# Reshaping a minibinder against a Bacteroidota protein-glutamate methylesterase

The binder covered a largely hydrophobic, helical patch on a protein-glutamate methylesterase from Bacteroidota. Aromatic and aliphatic side chains filled its middle, with loops and polar residues around the rim.

Target sequence: MLSSNKKYHQLVVIGASAGGINAVKQVLSRIPMDFNAPIVIAQHMNSFMNMFFIDYLNTYTSLKVKEANHMELLLPRRVYYIPPNYHGLVEKGRLILNADAKVNYSRPSIDVLFESVALEENENAIGVILSGANSDGAYGMKLIKQYGGSTIIQNPKSAEFSVMPSASVMAIKPDHILDLQDIGAHLLKATSL

Starting 63-residue minibinder: MTEKERREREHAKRLLKRLIKLIKAFLKELRAKGESEEYIKMVEINLKEFEKFLEETEEELKQ

Predicted structure:
């Protein structure tokens, strides 16, 4: 038996930058405490703010939010932020951190996370791109779609910063383009077995 | 709002006030150092997002 130590069926990965703090809060506010998938977030954010934002989210959302450790076992009902200045990859149900060179001028890079998840999780990957001011994530989203995963992009017309979601729409024909307030409910439906 | 939820929102309010104060001080340092306008703008965007959260939290506590 070569199965991984996976504790989940589907994995949600979220990418964001400018306007992403608000976007992530809005998405998580619609997700109930019995959500049946881990969520991993690559957010371009200053490191000292990350600690306060995680603490804030834990007072607001039903899900447990934390900064991920190297080799973190990914569990349902948990939200994991990749630490600033590290890349995150997924392997056999764990988040692997490394300090390799920046990709798309970023570390974490959304493309690094999404590519890893596309290859590792195939059709069980759910990729989400939210508000942001650069095109990081577009290539990774293309790979998630190519490997059979589900692709959700925040509607660029209503995104605070539309460059990131627009770049992903230009790169693929996404499965869903959704307004921010609808993404959480969609994730709940998509992860219900 | 339950009593537990009210306590959580009061805690959130305190966290946001401290964070906003820290970000404002950080912006003063960045401007004094002559950091890039792009980086300063990103920090200003984050500040506005947290100020919005504080406003929303304060409004919830009035109810």
């Amino acid at each position: 038996m070569l199965s991984s130590n996976k504790k989940y069926h589907q994995l949600v990965v979220i990418g964001a930058s400018a306007g992403g703090i608000n976007a992530v809060k809005q998405v998580l506010s619609r997700i109930p405490m019995d959500f049946n998938a881990p969520i991993v977030i690559a957010q371009h954010m200053n490191s000292f703010m990350n600690m306060f934002f995680i603490d804030y989210l834990n007072t607001y959302t039903s899900l447990k939010v934390k900064e991920a450790n190297h080799m973190e076992l990914l569990l349902p009902r948990r939200v994991y932020y990749i630490p600033p200045n590290y890349h995150g990859l997924v392997e056999k149900g764990r988040l692997i951190l490394n300090a390799d060179a920046k990709v798309n001028y970023s570390r974490p890079s959304i493309d690094v996370l999404f590519e890893s998840v596309a290859l590792e999780e195939n059709e069980n990957a759910i990729g989400v791109i939210l508000s942001g001011a650069n095109s990081d994530g577009a290539y990774g989203m293309k790979l998630i779609k190519q490997y059979g995963g589900s692709t959700i992009i925040q509607n660029p017309k209503s995104a605070e910063f539309s460059v990131m979601p627009s770049a992903s729409v230009m790169a693929i024909k996404p499965d869903h383009i959704l307004d921010l307030q609808d993404i959480g409910a969609h994730l709940l439906k998509a992860t219900s077995l | 709002m339950t009593e537990k939820e009210r306590r959580e929102r009061e805690h959130a309010k305190r966290l946001l006030k401290r964070l906003i104060k820290l970000i404002k001080a950080f912006l003063k340092e960045l401007r004094a150092k002559g950091e890039s306008e792009e980086y300063i703008k990103m920090v200003e965007i984050n500040l506005k997002e947290f100020e919005k959260f504080l406003e929303e939290t304060e409004e919830e506590l009035k109810q």

The binder's first helix lay along target Phe48, Met49, Phe52, Tyr56 and Thr59. Its second covered target Ile21 and Phe53 and reached the loop around Ala18. All structures and outcomes described here were computed, and none was measured experimentally. Each candidate was made from the best design so far, the incumbent, and compared with it.

## Candidate 1

Binder Met42 to Phe, in the second helix, improved the modelled interface. Methionine had touched target Ala18, and phenylalanine kept that contact while also reaching target His44. The broad ring probably covered these loops more fully. This candidate became the incumbent.

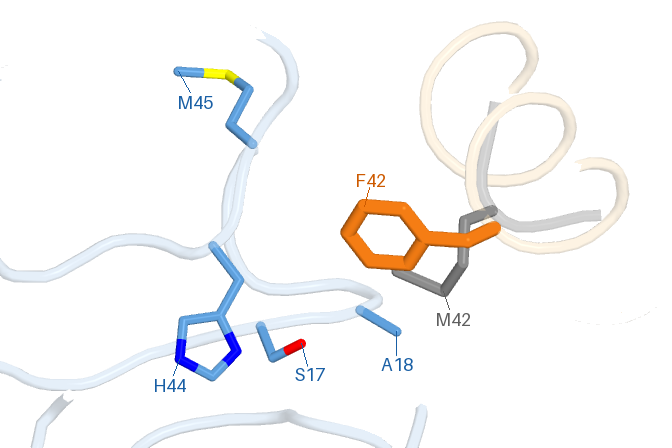
Binder Met42 to Phe near target Ala18 and His44, with the old side chain gray, the new one orange and target residues blue. Throughout, dashed lines are the polar contacts of just the one model drawn; the text counts only contacts that most of the models share.

## Candidate 2

With binder Glu8 to Lys and Asn46 to Ala, predicted affinity rose, and both mutations were carried forward. In the first helix, Lys8 rested against target Thr59, which glutamate had only grazed. In the second, Ala46 kept the contact with target Met49 but gave up Ile21. Removing a polar amide from hydrophobic surroundings may have helped, although either mutation could have supplied the gain.

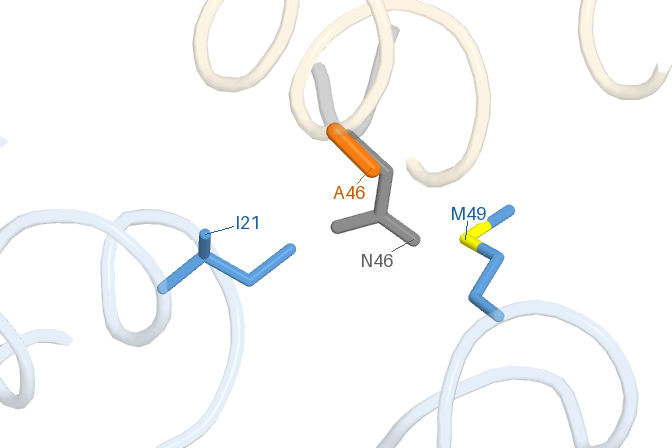
Binder Asn46 to Ala beside target Ile21 and Met49.

## Candidate 3

Binder Phe42 to Gln with Glu49 to Gln ranked worse. Gln49 kept the hydrogen bonds to the backbone of target Ile21 and Asn22, and replaced a like-charge approach to target Glu160 with a hydrogen bond. Gln42, however, lost the ring's contacts with target Ala18 and His44. That loss plausibly outweighed any electrostatic relief.

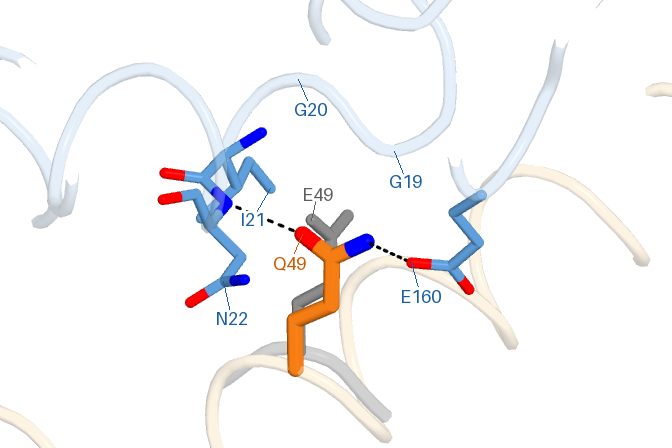
Binder Glu49 to Gln among target Ile21, Asn22 and Glu160.

## Candidate 4

After binder Ala12 to Thr and Leu19 to Tyr, predicted affinity fell steeply. Thr12 formed a hydrogen bond to target Thr59, and Tyr19 to target Asp55, but tyrosine abandoned leucine's contacts with target Phe48 and Met49. Binder Leu15 and Arg18 also lost target Phe52. The new polar bonds apparently could not repay the disturbed packing along the first helix.

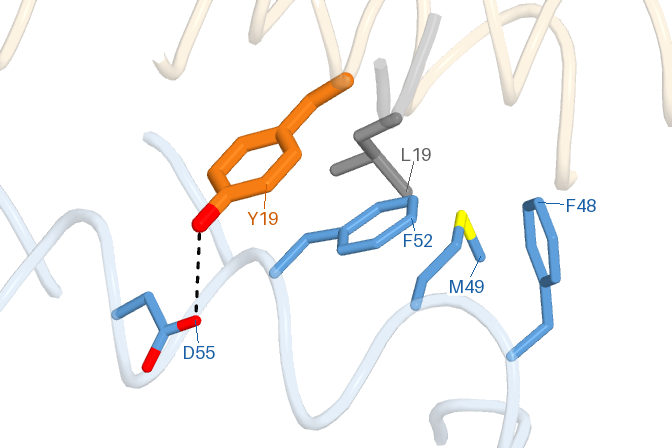
Binder Leu19 to Tyr with target Phe48, Met49, Phe52 and Asp55.

## Candidate 5

Binder Phe26 to Gln and Phe53 to Met made the modelled interface deteriorate sharply. Gln26 still met target Phe48 but no longer target Asn46, while Met53 lost target Asn22 and Lys25. A polar amide may have been a poor replacement for a ring beside target Phe48, though the effects of the mutations could not be separated.

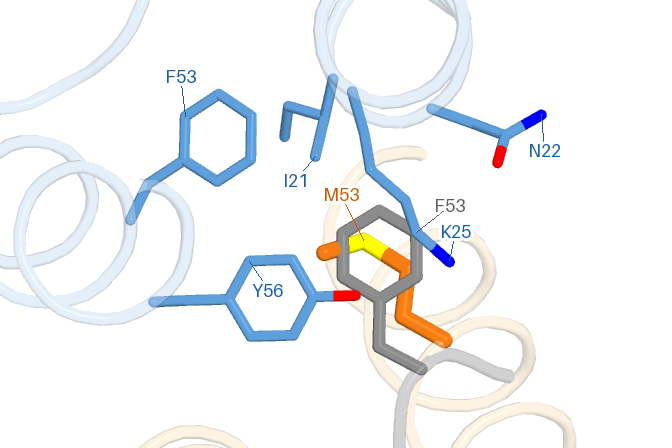
Binder Phe53 to Met facing target Ile21, Asn22, Lys25, Phe53 and Tyr56.

## Candidate 6

Binder Leu16 to Trp and Leu22 to Met greatly reduced predicted binding. In the first helix, Leu16 had rested on target Tyr56, and Leu22 on target Phe48 and Phe52. The mutated binder could not be placed reliably, so its contacts were unknown. Crowding by the bulky tryptophan was one possible cause.

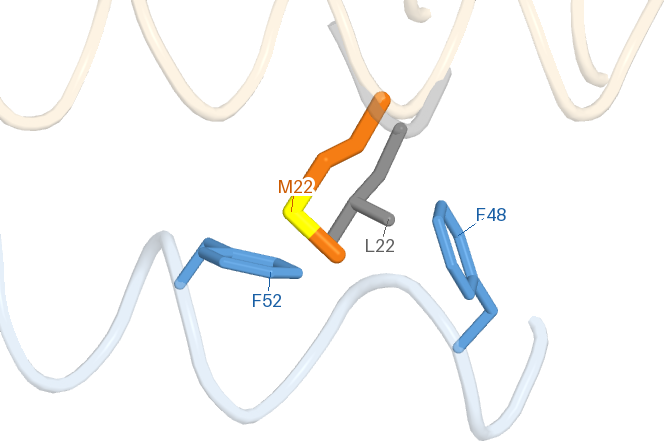
Binder Leu22 to Met beside target Phe48 and Phe52.

## Candidate 7

The pairing of binder Glu49 to Gly and Phe50 to Met ranked far worse. Glu49 had hydrogen-bonded to the backbone of target Ile21 and Asn22, and Phe50 had covered target Ile21 and Phe53. No trustworthy arrangement of the new complex emerged. Glycine, lacking a side chain, presumably forfeited those bonds and may also have loosened the second helix.

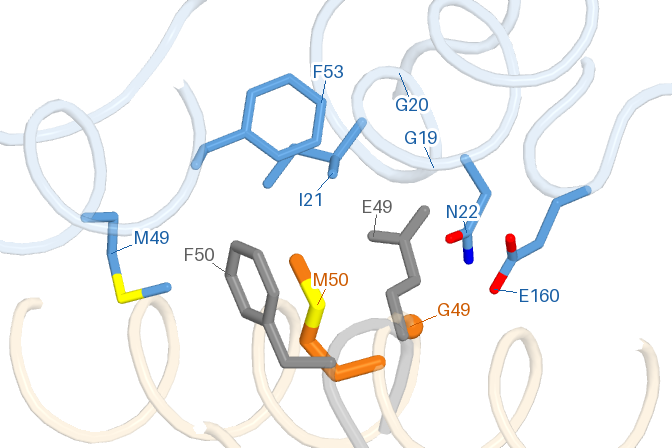
Binder Glu49 to Gly and Phe50 to Met near target Ile21, Asn22 and Phe53.

## Candidate 8

Binder Arg9 to Glu and Phe26 to Ile brought a large fall in predicted affinity. Glu9 exchanged arginine's hydrogen bond to the backbone of target Thr59 for one to target Tyr60. Ile26 retained target Phe48 but lost target Asn46, and binder Leu19 slipped off Phe48. Changing both ends of the first helix's contact face may have unsettled its fit.

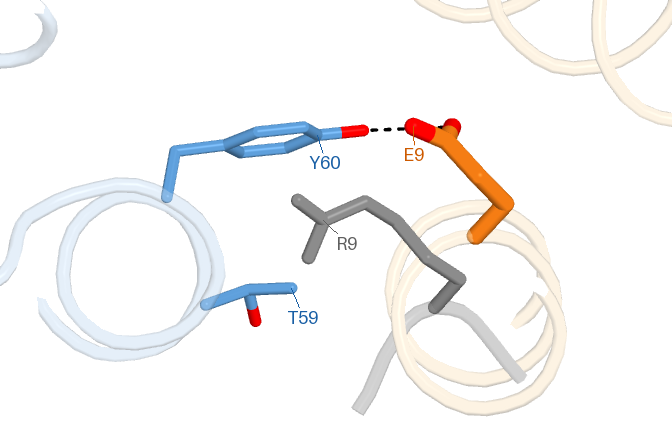
Binder Arg9 to Glu next to target Thr59 and Tyr60.

## Candidate 9

With binder Ala46 to Asn, a reversion, and Phe53 to Met, predicted binding was reduced. Binder Asn46 touched target Met49 as alanine had, while Met53 again lost target Asn22 and Lys25. The cost could have come from the returning amide, from methionine's flexibility, or from both.

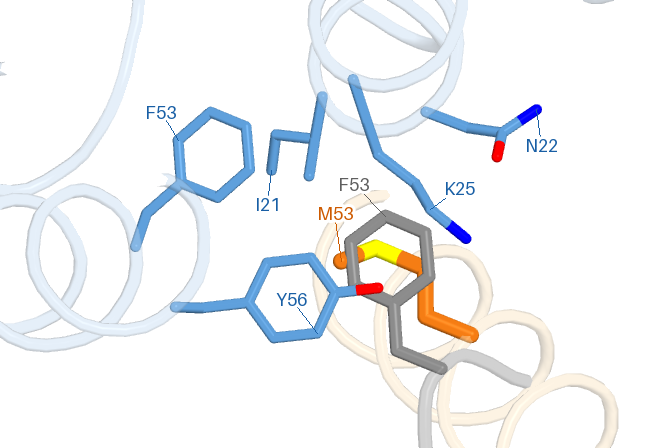
Binder Phe53 to Met amid target Ile21, Asn22, Lys25 and Tyr56.

## Candidate 10

Binder Leu15 to Ile and Phe26 to Tyr improved predicted binding, giving a new incumbent. Ile15 added target Tyr56 to its contacts with Phe52 and Asp55. Tyr26 stayed on target Phe48 and traded target Asn46 for Met49, which binder Val43 now reached too. Better coverage of the hydrophobic middle may have offset losses elsewhere, including the hydrogen bond from binder Tyr39 to target Asn46. Neither mutation was tested alone.

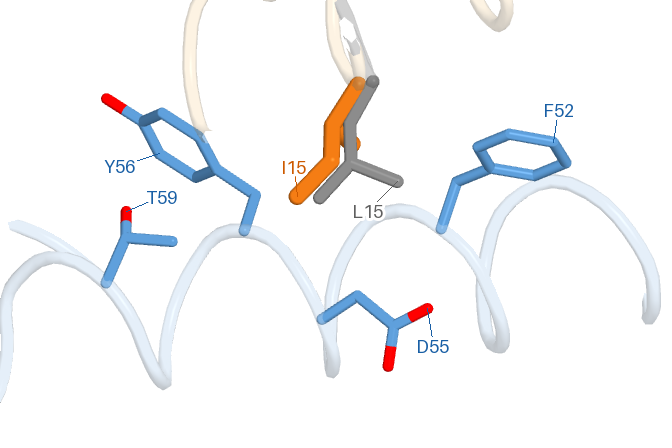
Binder Leu15 to Ile against target Phe52, Asp55 and Tyr56.

## Candidate 11

Binder Glu3 to Pro and Thr57 to Val left predicted binding essentially unchanged, so the incumbent stayed. Position 3, near the start of the first helix, had no lasting contact with the target in either form. Val57 replaced threonine's hydrogen bond to target Tyr60 with nonpolar contact, seemingly an even trade.

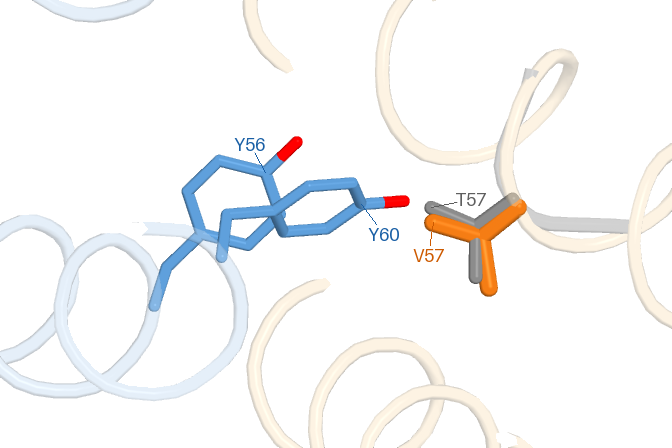
Binder Thr57 to Val near target Tyr56 and Tyr60.

## Candidate 12

Binder Lys41 to Arg with Phe53 to Leu ranked about level with the incumbent and was not kept. Neither residue at position 41 engaged the target steadily. Leu53 held on to target Tyr56 but lost Ile21, Asn22 and Lys25. Those contacts thus appeared dispensable here, so the loss of Asn22 and Lys25 did not readily explain the earlier results with methionine.

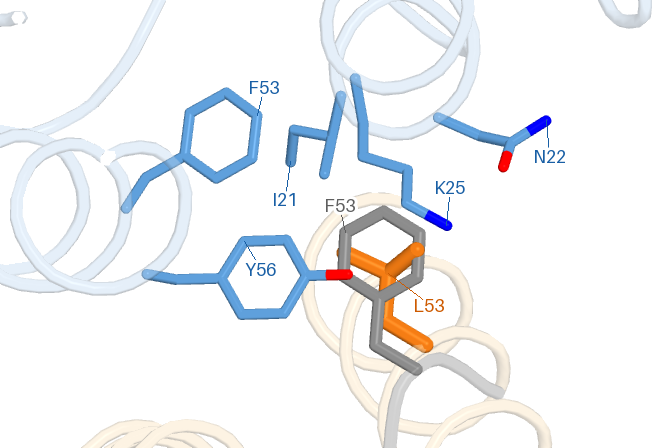
Binder Phe53 to Leu with target Ile21, Asn22, Lys25 and Tyr56.

## Candidate 13

With binder Ala46 to Gly and Phe50 to Met, the modelled interface deteriorated severely. Position 46 only brushed the target before and after. Met50 kept target Ile21 but lost target Phe53, and binder Tyr26 and Val43 came away from target Met49. The missing ring, a helix made more flexible by glycine, or both could have been responsible.

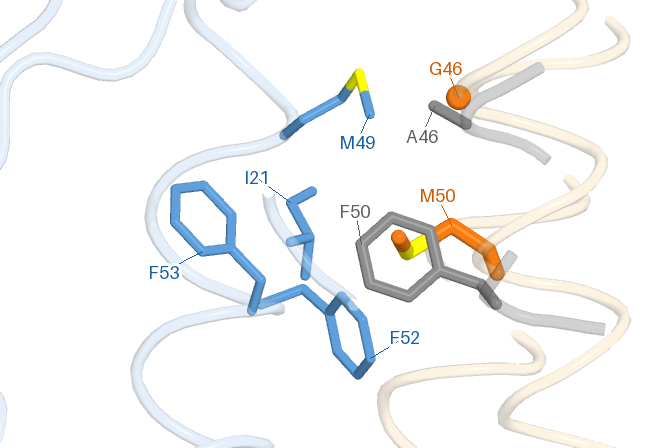
Binder Phe50 to Met and Ala46 to Gly beside target Ile21, Met49, Phe52 and Phe53.

## Candidate 14

Binder His11 to Gln and Leu19 to Asp sent predicted affinity far lower. His11 had touched target Thr59, while Leu19 had nestled among target Phe48, Met49 and Phe52. The new complex was too uncertain to assign contacts. Placing a charged carboxylate in that hydrophobic cluster seemed the likelier cause, since burial would strip away its water.

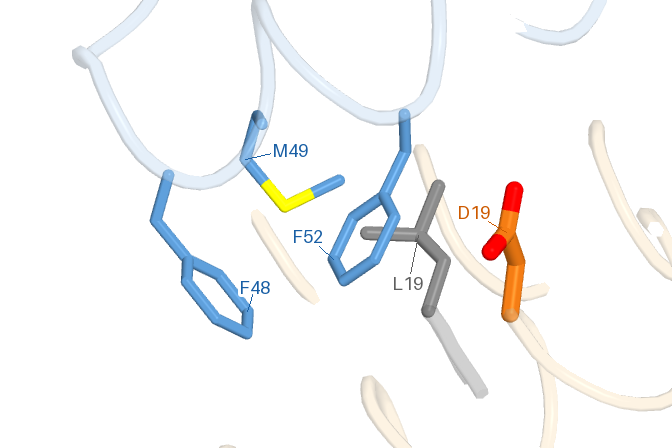
Binder Leu19 to Asp among target Phe48, Met49 and Phe52.

## Candidate 15

Binder Thr57 to Val, this time alone, made no appreciable difference to predicted binding and was not retained. Valine again leaned on target Tyr60 where threonine had formed a hydrogen bond. This rim position appeared to accept either of these similarly shaped side chains.

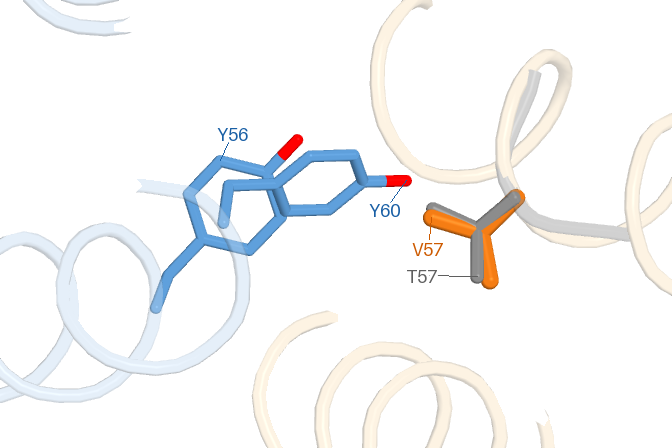
Binder Thr57 to Val alongside target Tyr56 and Tyr60.

## The final design

Candidate 10 was the best overall and ranked far better than the starting design, with a confidently predicted interface. It carried Glu8 to Lys, Leu15 to Ile, Phe26 to Tyr, Met42 to Phe and Asn46 to Ala.

Final sequence: MTEKERRKREHAKRILKRLIKLIKAYLKELRAKGESEEYIKFVEIALKEFEKFLEETEEELKQ

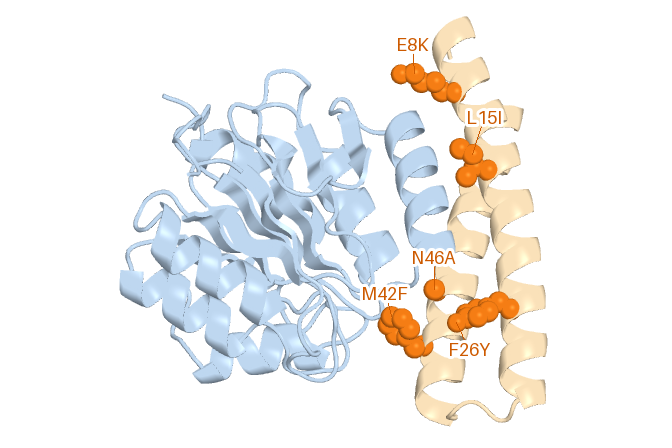
The final complex, with the target pale blue, the binder pale orange and side chains that differ from the start as orange spheres.

## What this target wants from a binder

On the first helix, the predictions favored a hydrophobic face over target Phe48, Met49, Phe52 and Tyr56. In the best design this meant leucines at binder positions 16, 19 and 22, isoleucine at 15 and an aromatic ring at 26.

On the second helix, they favored Phe42 against target Ala18 and His44, a small alanine at 46, Phe50 over target Ile21 and Phe53, and a side chain at 49 able to hydrogen-bond to the target backbone. Binder position 53 accepted phenylalanine or leucine, and 57 threonine or valine. Only the gain from Phe42 was isolated, and the other preferences rested on paired mutations.

The predictions disfavored candidates with charge or a bulky polar ring at binder position 19, tryptophan at 16, a nonaromatic residue at 26, methionine at 50 or 53, or glycine within the second helix. Extra hydrogen bonds did not rescue candidates that gave up hydrophobic packing.